User: I want to learn what makes a nanobody better against a transposase family protein from Alphaproteobacteria. The target chain, possibly one domain of the full protein, and the 113-residue starting binder are below.
Target: MERRGSKRFAEQISQALRAEFGGNPSSVKTVARLVNANERAVKNWFDAVNGPNGEFLIRLCRHSDQVLETVLLLSGRTELVKIRNILCAKEKLRQILALLEEIESANPDS
Starting binder: DVQLQASGGGSVQAGGSLRLSCVASQNISDFVLMGWYRQVPGSQRERVALIADDDTFYAGSVEGRFTISRDNAKNSIYLQMNNLKPEDSAVYYCRASSDDVYWGQGTQVTVSS

Computed backbone of the complex, before any changes:
């Protein structure tokens, strides 16, 4: 029997936020500033009352590898989590993209 | 664009102390969050200490032994590491966050028993 998606999602995001930022009132203030969200909404994420919408989730993934890993696991993309266990997949992708952009800017082949 | 330069690593015996420094290329009051992470080869980076304004957060394994601090005039954060243990051996990275996340290149800490 499948679980309700919103409850599992909210609980998993809450656990990731607590692992990354701690679980005290100052953590709520800090995350609210990082993703430009009101503190009440962020407190609800920490308390698993509800999860962030997609835009806030993307912002959270930018600031937390714990949140990113949670999203990858919930999406069934365990192979991407395994890549992360050796090298940070997010950091590696950024480095590769930045290098490719430098090469294109310095040497446009058209 | 943002450069973070970490330093202060080295080799010490267990029980010793080290102080890590991270200097930013811009005013650190512009960041929402700064901190220190550490990594041993083949493992995920783990959070060691974070600082946001006057609030600090520590991993349980370092609480009471490590202290993060900030000096806005020098555009720097510091990690005072006391009572070092062999399991504290790692490459230490500083992090700064605003709209984006920035990482320093890291500084090696080696603690021998």
């Amino acid at each position: 029997m499948e679980r309700r998606g919103s409850k599992r999602f909210a609980e998993q995001i809450s656990q990731a936020l607590r692992a990354e930022f701690g679980g005290n009132p100052s953590s709520v203030k800090t995350v609210a500033r990082l993703v430009n969200a009101n503190e009440r909404a962020v407190k609800n994420w920490f308390d698993a009352v509800n999860g962030p919408n997609g835009e806030f989730l993307i912002r959270l993934c930018r600031h937390s590898d714990q949140v990113l890993e949670t999203v990858l696991l919930l999406s069934g993309r365990t192979e991407l989590v395994k890549i992360r266990n050796i090298l940070c997949a997010k950091e590696k992708l950024r480095q590769i993209l930045a290098l490719l952009e430098e090469i294109e800017s310095a040497n446009p082949d058209s | 664009d943002v450069q973070l330069q970490a330093s202060g690593g080295g080799s010490v015996q267990a029980g010793g102390s080290l102080r890590l420094s991270c200097v930013a290329s811009q005013n650190i009051s512009d960041f929402v969050l700064m901190g220190w992470y550490r990594q041993v080869p083949g493992s995920q980076r783990e959070r060691v200490a974070l600082i946001a304004d006057d609030d600090t957060f520590y991993a349980g394994s370092v609480e009471g032994r490590f202290t993060i601090s900030r000096d806005n005039a020098k555009n720097s954060i510091y990690l005072q590491m006391n009572n070092l243990k062999p399991e504290d051996s790692a490459v230490y990275y500083c992090r700064a966050s605003s709209d984006d996340v920035y990482w320093g290149q890291g500084t090696q800490v080696t603690v021998s028993s």
Where does the binder sit, and how is each change judged?

Advisor: Number residues sequentially along each chain as shown, not by an antibody scheme. In the model, the binder covers a mostly helical patch of the target that mixes charge (E20, R33, R62) with greasier spots (F21, L34) and small polar residues such as S26. From CDR1, the binder's V32 packs against the target's R33 and L34, and L33 against F21 and T30. From CDR2, D53 forms a salt bridge with the target's R33, A52 lies on T30, and D55 and F57 lie on S26. From CDR3, R95 pairs with the target's E20, D100 pairs with R62, and V101 rests on H63. The framework residues Y37 and R47 hydrogen-bond around E20.

Structures and outcomes alike are computed, not measured: each effect I report is read from a structure prediction model's score for the interface. Whether any of these designs binds in reality is unknown. Each round alters the template, meaning the best design so far.

User: The first round joins L50D in CDR2 with S98R in CDR3. Explain what the pair does to binding.

Advisor: In the template, L50 only grazes the target's E20, and S98 lightly meets L34 and H63. The pair is predicted to impair binding severely, so the template stays. The model no longer places the complex with confidence, so there are no new contacts to read. One plausible factor is that D50 puts a negative charge near the target's E20, also negative, but the two changes can't be separated.

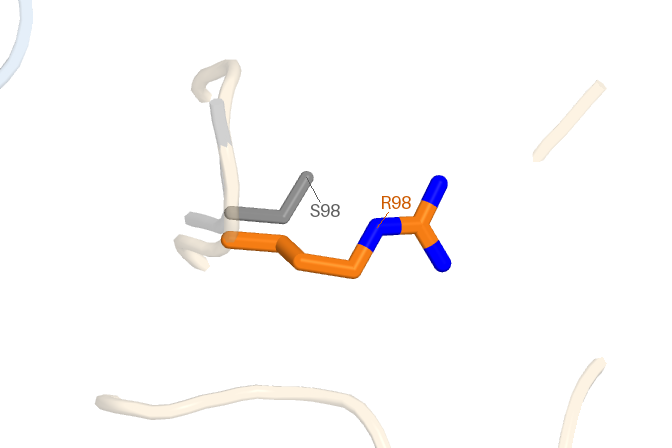
S98R in close-up, with the old side chain gray, the new one orange and the target's residues blue; no target residue is close enough to be drawn. These views use one predicted model apiece and draw its polar contacts as dashes; a bond that most other predictions lack is treated as absent in the text.

User: Take S98G alone. Is complex formation favoured or disfavoured?

Advisor: S98 has only that light contact with the target's L34 and H63. Formation is predicted to be disfavoured, a plain loss, and the template is kept. Again the model gives no trustworthy placement. So slight a contact doesn't explain the drop; glycine's extra backbone flexibility in CDR3 may contribute.

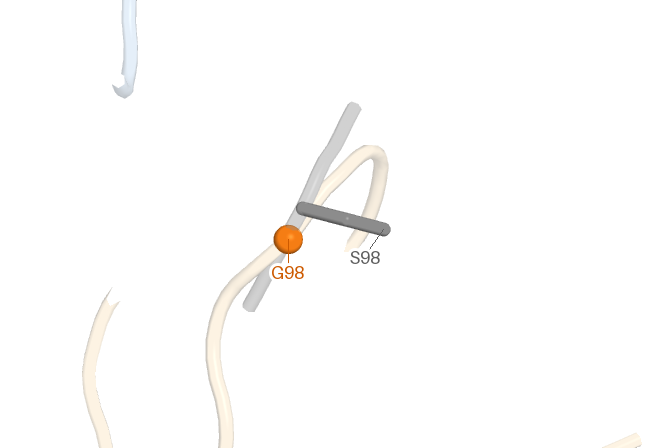
S98G in close-up, with no target residue close enough to be drawn.

User: Now CDR1, with V32S and L33F together. Which describes the variant better, a stronger binder than the template or a weaker one?

Advisor: V32 packs on the target's R33 and L34, while L33 packs on F21 and T30. A weaker one, by a large predicted margin, so neither change is carried forward. The pose is too uncertain to list contacts. Serine is smaller and more polar than valine, which may cost nonpolar packing near L34, and phenylalanine may be too bulky for leucine's place. The round doesn't show which matters more.

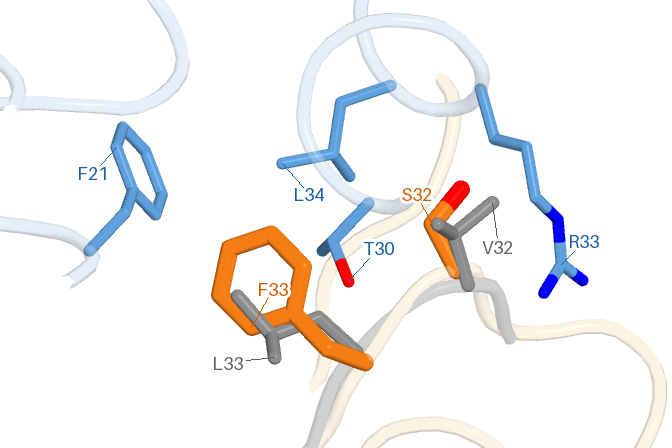
V32S and L33F, laid onto the earlier design's pose, near the target's F21, T30, R33 and L34.

User: Back to position 98 with S98H. Would it disrupt binding to the target?

Advisor: The serine there makes only slight contact with the target's L34 and H63. No, binding is predicted to be undisturbed, and the template stays as it was. H98 meets the same two residues just as lightly, and the binder's Y37 now also packs on the target's E20. With so little contact before or after, a small effect is unsurprising.

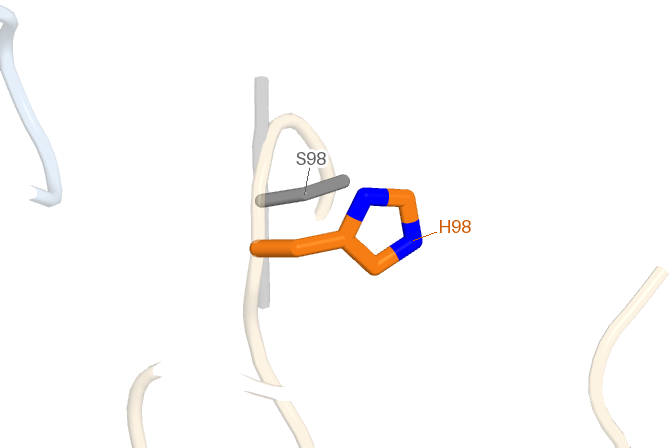
S98H in close-up, with no target residue close enough to be drawn.

User: Next is V101N, near the end of CDR3. Is it expected to increase the affinity?

Advisor: V101 packs on the target's H63. No; no real change is expected, and the template is kept. N101 only skims the target's R62 and H63, but elsewhere the binder's R45 gains a salt bridge with D65. That new charge pair may offset the lost packing.

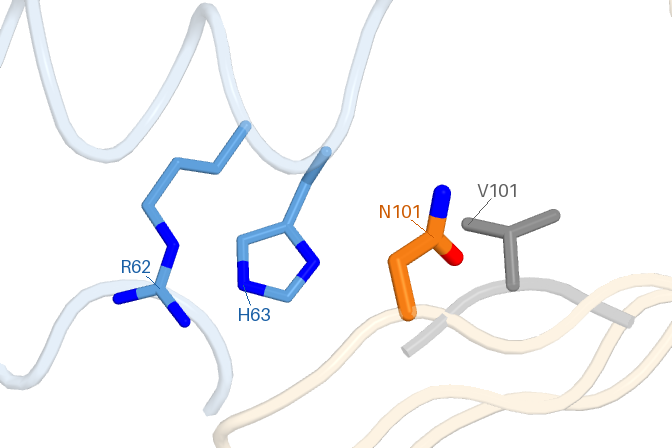
V101N beside the target's R62 and H63.

User: Try D100K and V101M together. What do they do to binding?

Advisor: D100 holds a salt bridge with the target's R62, and V101 packs on H63. The pair is predicted to enhance binding, a plain gain, so K100 and M101 join the template. M101 now packs on the target's R62, H63 and S64 and shares a backbone-to-backbone hydrogen bond with R62. K100 only brushes R62 and H63. Elsewhere, R47 packs on F21, and D55 gains a hydrogen bond to S26 and a salt bridge with K29. Methionine's longer nonpolar side chain probably helps by covering more surface, though the pair was tested as one. The contacts don't explain why giving up the D100 salt bridge is tolerated.

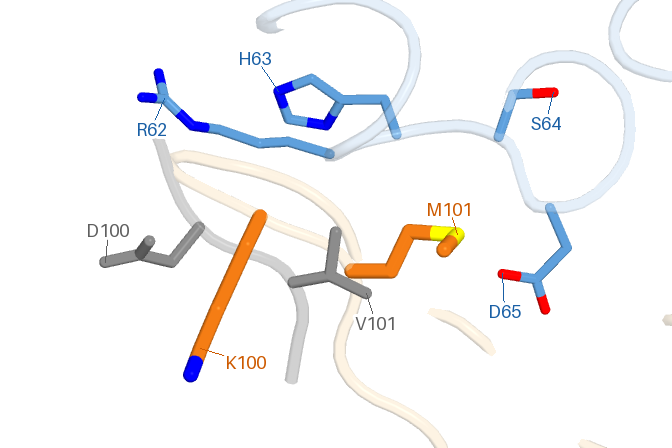
D100K and V101M beside the target's R62, H63, S64 and D65.

User: From that new template, V32I in CDR1 comes with S97D in CDR3. Is complex formation favoured or disfavoured?

Advisor: V32 packs on the target's R33 and L34, and S97 lightly touches L34 and H63. Formation is predicted to be favoured, again plainly, and both changes are carried forward. I32 keeps valine's contacts, while D97 packs on the target's L34 and hydrogen-bonds to H63. The binder's Y37 gains a hydrogen bond to the backbone of E20, though R47 loses its own there and M101 no longer packs on R62. D97's added polar contact is a likely contributor, but the round can't divide the credit.

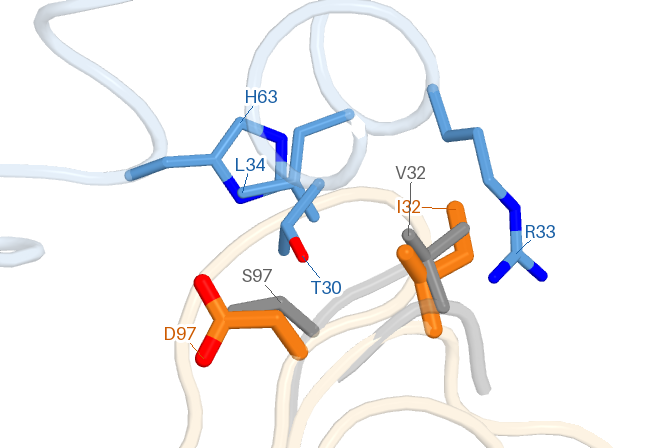
V32I and S97D near the target's T30, R33, L34 and H63.

User: Position 98 again, this time S98D. Is the variant a stronger binder than the template or a weaker one?

Advisor: In the current template, S98 only grazes the target's H63. Neither; the two are predicted to bind about equally, and the template stands. D98 lightly touches L34 and H63, while M101 stops packing on S64. As with histidine, the side chain here meets too little of the target to matter much.

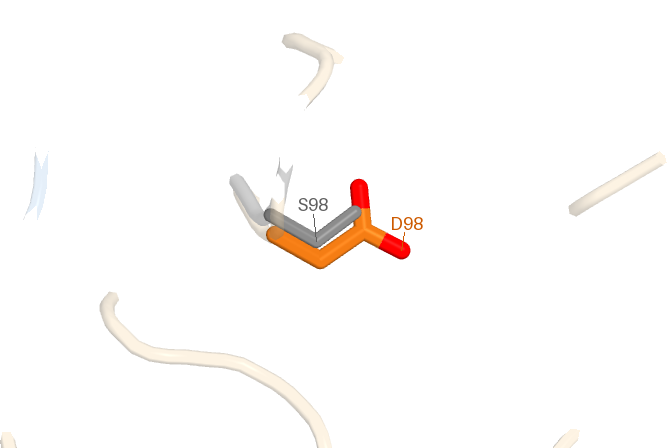
S98D in close-up, with no target residue close enough to be drawn.

User: What about R95L in CDR3? Would it disrupt binding?

Advisor: R95 makes a salt bridge with the target's E20 and a hydrogen bond to the backbone of H63. Yes, binding is predicted to be badly disrupted, and R95 stays. The model finds no dependable pose. Leucine is uncharged and its side chain can't hydrogen-bond, so it can replace neither interaction, which probably explains the loss.

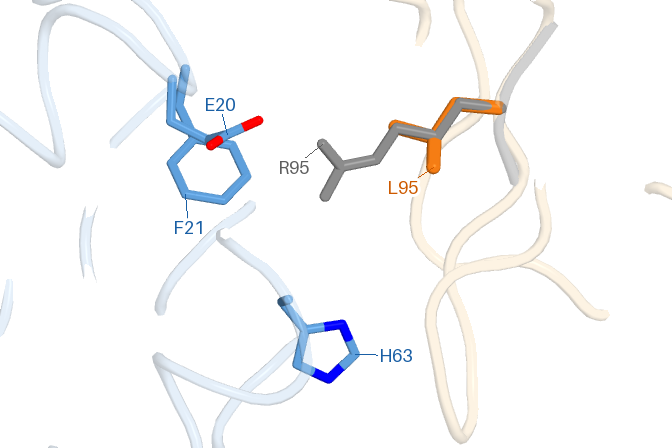
R95L, laid onto the earlier design's pose, near the target's E20, F21 and H63.

User: Consider K100D with M101V. Is the pair expected to increase the affinity?

Advisor: This restores the starting residues at both positions. K100 lightly touches the target's R62 and H63; M101 packs on H63, S64 and D65 and has the backbone hydrogen bond with R62. No; a plain decrease is expected, and the template is kept. D100 makes only light contact and doesn't regain its salt bridge, while V101 packs on H63 alone. R47 does recover a hydrogen bond to the backbone of E20. The shorter side chain at 101 is a likely cause, though not an isolated one.

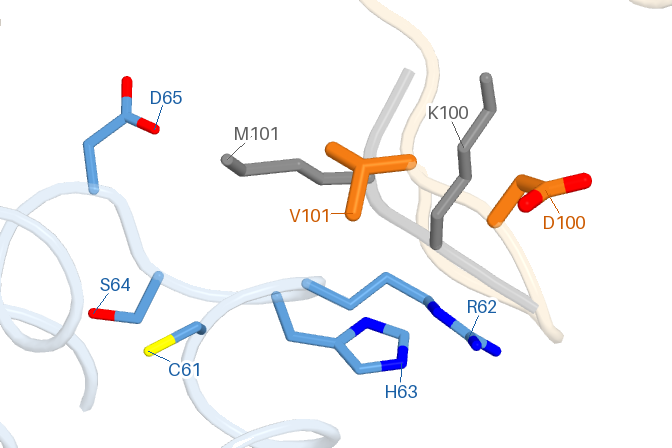
K100D and M101V near the target's C61, R62, H63, S64 and D65.

User: Explain what I32W and K100N together do to binding.

Advisor: I32 packs on the target's R33 and L34, and K100 skims R62 and H63. Together they are predicted to impair binding severely, so the template remains. No reliable contacts can be read from the model. Tryptophan is much larger than isoleucine and may not fit in its place, but K100N came with it, so the cause stays open.

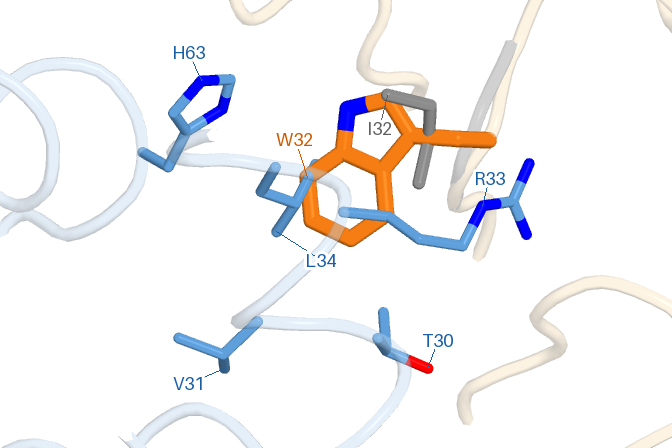
I32W, laid onto the earlier design's pose, near the target's T30, V31, R33, L34 and H63.

User: M101N, on its own. Is complex formation favoured or disfavoured?

Advisor: M101 packs on the target's H63, S64 and D65, with its backbone hydrogen-bonded to that of R62. Formation is predicted to be strongly disfavoured, and M101 is retained. N101 merely grazes R62, and Y37 loses its hydrogen bond to the backbone of E20. Asparagine is shorter and polar, so it probably can't replace methionine's packing. The same residue cost little in place of valine, which had less packing to lose.

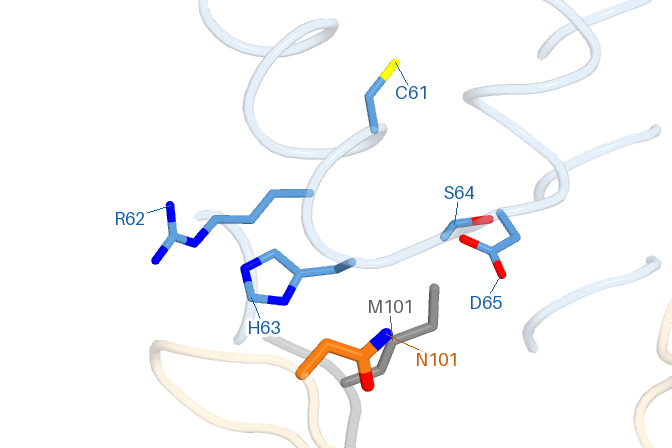
M101N near the target's C61, R62, H63, S64 and D65.

User: Now D97S with M101V. Is that a stronger binder than the template or a weaker one?

Advisor: D97 packs on the target's L34 and hydrogen-bonds to H63; M101 has the packing and backbone bond just described. A weaker one, predicted to be far weaker, so the template holds. S97 makes only light contact with L34 and H63, and V101 packs on H63 alone. R47 regains a hydrogen bond to the backbone of E20 but stops packing on F21, and Y37 loses its bond to that same backbone. Both new side chains are smaller and reach less of the target, a likely shared cause.

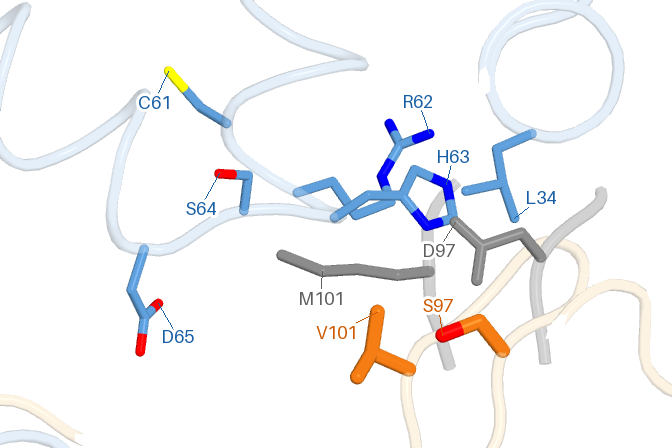
D97S and M101V near the target's L34, C61, R62, H63, S64 and D65.

User: Would A52V in CDR2 plus D97Y in CDR3 disrupt binding?

Advisor: A52 packs on the target's T30, and D97 contacts L34 and H63. Yes, binding is predicted to be heavily disrupted, and neither change is kept. The pose can't be trusted, so the new contacts are unknown. Both replacements are bulkier, and tyrosine also removes aspartate's charge; either could contribute.

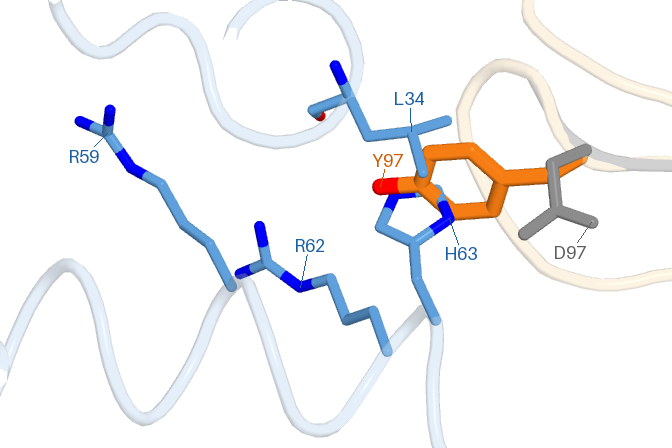
D97Y, laid onto the earlier design's pose, near the target's L34, R59, R62 and H63.

User: Are F57V in CDR2 and D97A in CDR3 expected to increase the affinity?

Advisor: F57 packs on the target's S26 and S27, and D97 contacts L34 and H63. No; a large decrease is expected, and the template is unchanged. The model offers no confident arrangement. Alanine can't supply D97's side-chain hydrogen bond, a probable cost, but F57V may share the blame.

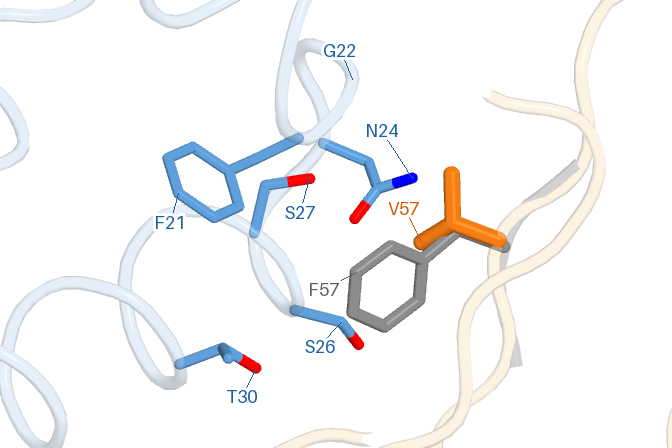
F57V, laid onto the earlier design's pose, near the target's F21, G22, N24, S26, S27 and T30.

User: Then F57T alone. What does it do to binding?

Advisor: The phenylalanine lies against two small polar residues of the target, S26 and S27. The change is predicted to enhance binding, a plain gain, and T57 enters the template. T57 hydrogen-bonds to the target's N24, and R47 gains a hydrogen bond to the backbone of R18, while D55 loses its bond to S26. A small polar side chain probably suits this polar surface better than an aromatic ring.

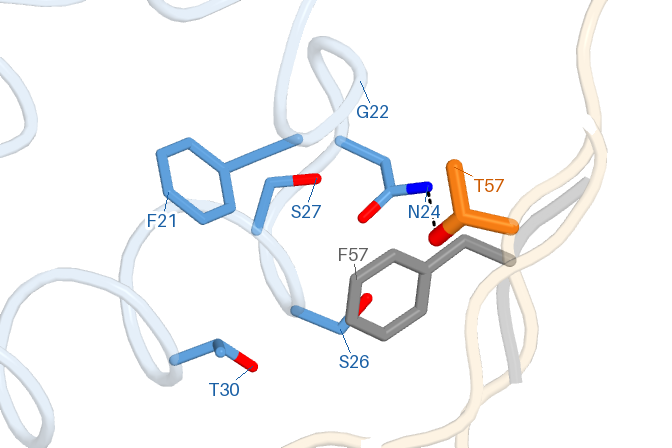
F57T near the target's F21, G22, N24, S26, S27 and T30.

User: With T57 in place, D53N is paired with M101F. Is complex formation favoured or disfavoured?

Advisor: D53 makes a salt bridge with the target's R33, and M101 now packs on H63 and S64. Formation is predicted to be strongly disfavoured, so the template is kept. F101 actually touches more, packing on R62, H63, S64 and D65 with a backbone bond to R62, and the binder's D99 gains a backbone hydrogen bond to H63. N53, however, barely meets R33. Asparagine has no charge to pair with arginine, which may outweigh those gains, though the round doesn't isolate it.

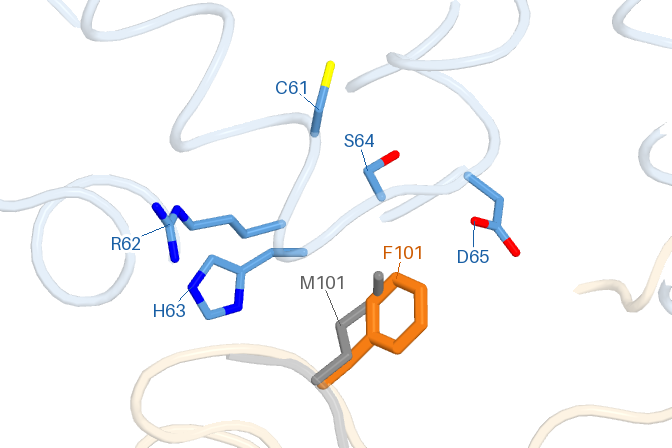
M101F near the target's C61, R62, H63, S64 and D65.

User: And I32S alone: stronger than the template, or weaker?

Advisor: I32 packs on the target's R33 and L34. Weaker, by a large predicted margin, so I32 stays. S32 still packs on both residues, L33 adds packing on L34, and D99 and M101 gain backbone hydrogen bonds to H63 and R62. R47 loses its bond to the backbone of R18. The contact list alone doesn't explain so large a drop; serine's smaller, polar side chain probably makes poorer nonpolar contact.

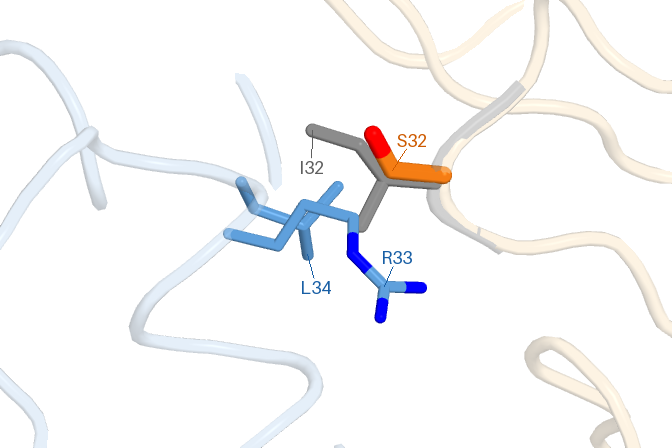
I32S near the target's R33 and L34, with the old binder laid onto the new pose.

User: Which design is the overall best, then?

Advisor: The template that came out of F57T. It carries V32I, F57T, S97D, D100K and V101M, and is predicted to bind far better than the start.
Final binder: DVQLQASGGGSVQAGGSLRLSCVASQNISDFILMGWYRQVPGSQRERVALIADDDTTYAGSVEGRFTISRDNAKNSIYLQMNNLKPEDSAVYYCRADSDKMYWGQGTQVTVSS

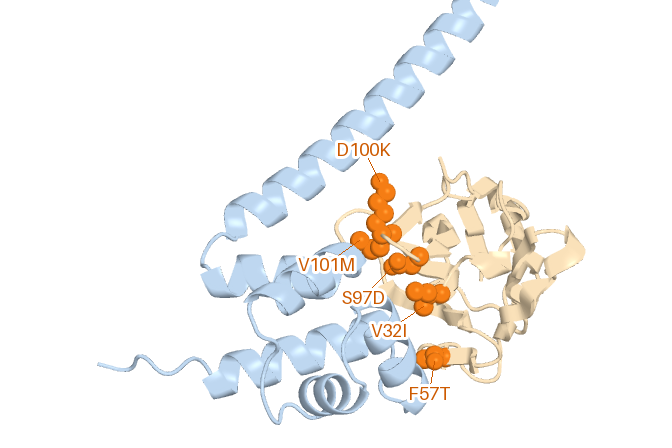
The whole final complex, with the target pale blue, the binder pale orange and the side chains that differ from the start as orange spheres.

User: So what does this target want from a binder?

Advisor: The predictions favor a charged and polar frame around snug nonpolar contacts. The clearest charge requirement is an arginine at 95 for the target's E20, since leucine alone is predicted to be very costly. An aspartate at 53 looks worth keeping for the target's R33, though its loss was tested only alongside M101F.

At 32, beside the target's R33 and L34, they favor a mid-sized nonpolar side chain. Isoleucine does well; serine alone is strongly disfavored, and tryptophan fails in company with another change. At 101, near H63 and S64, methionine looks best: asparagine is much worse in its place, while valine and phenylalanine lose only in pairs. At 57, beside S26, S27 and N24, a small polar threonine is preferred to phenylalanine.

Aspartate at 97 suits L34 and H63, but every test of it included a second change. Lysine at 100 is less certain still, because it arrived with M101 and never had its own test. Position 98 accepts serine, histidine or aspartate about equally, but glycine is best avoided there. Caution also seems wise with a negative charge at 50 or extra bulk at 33 and 52, though none of those was tried alone.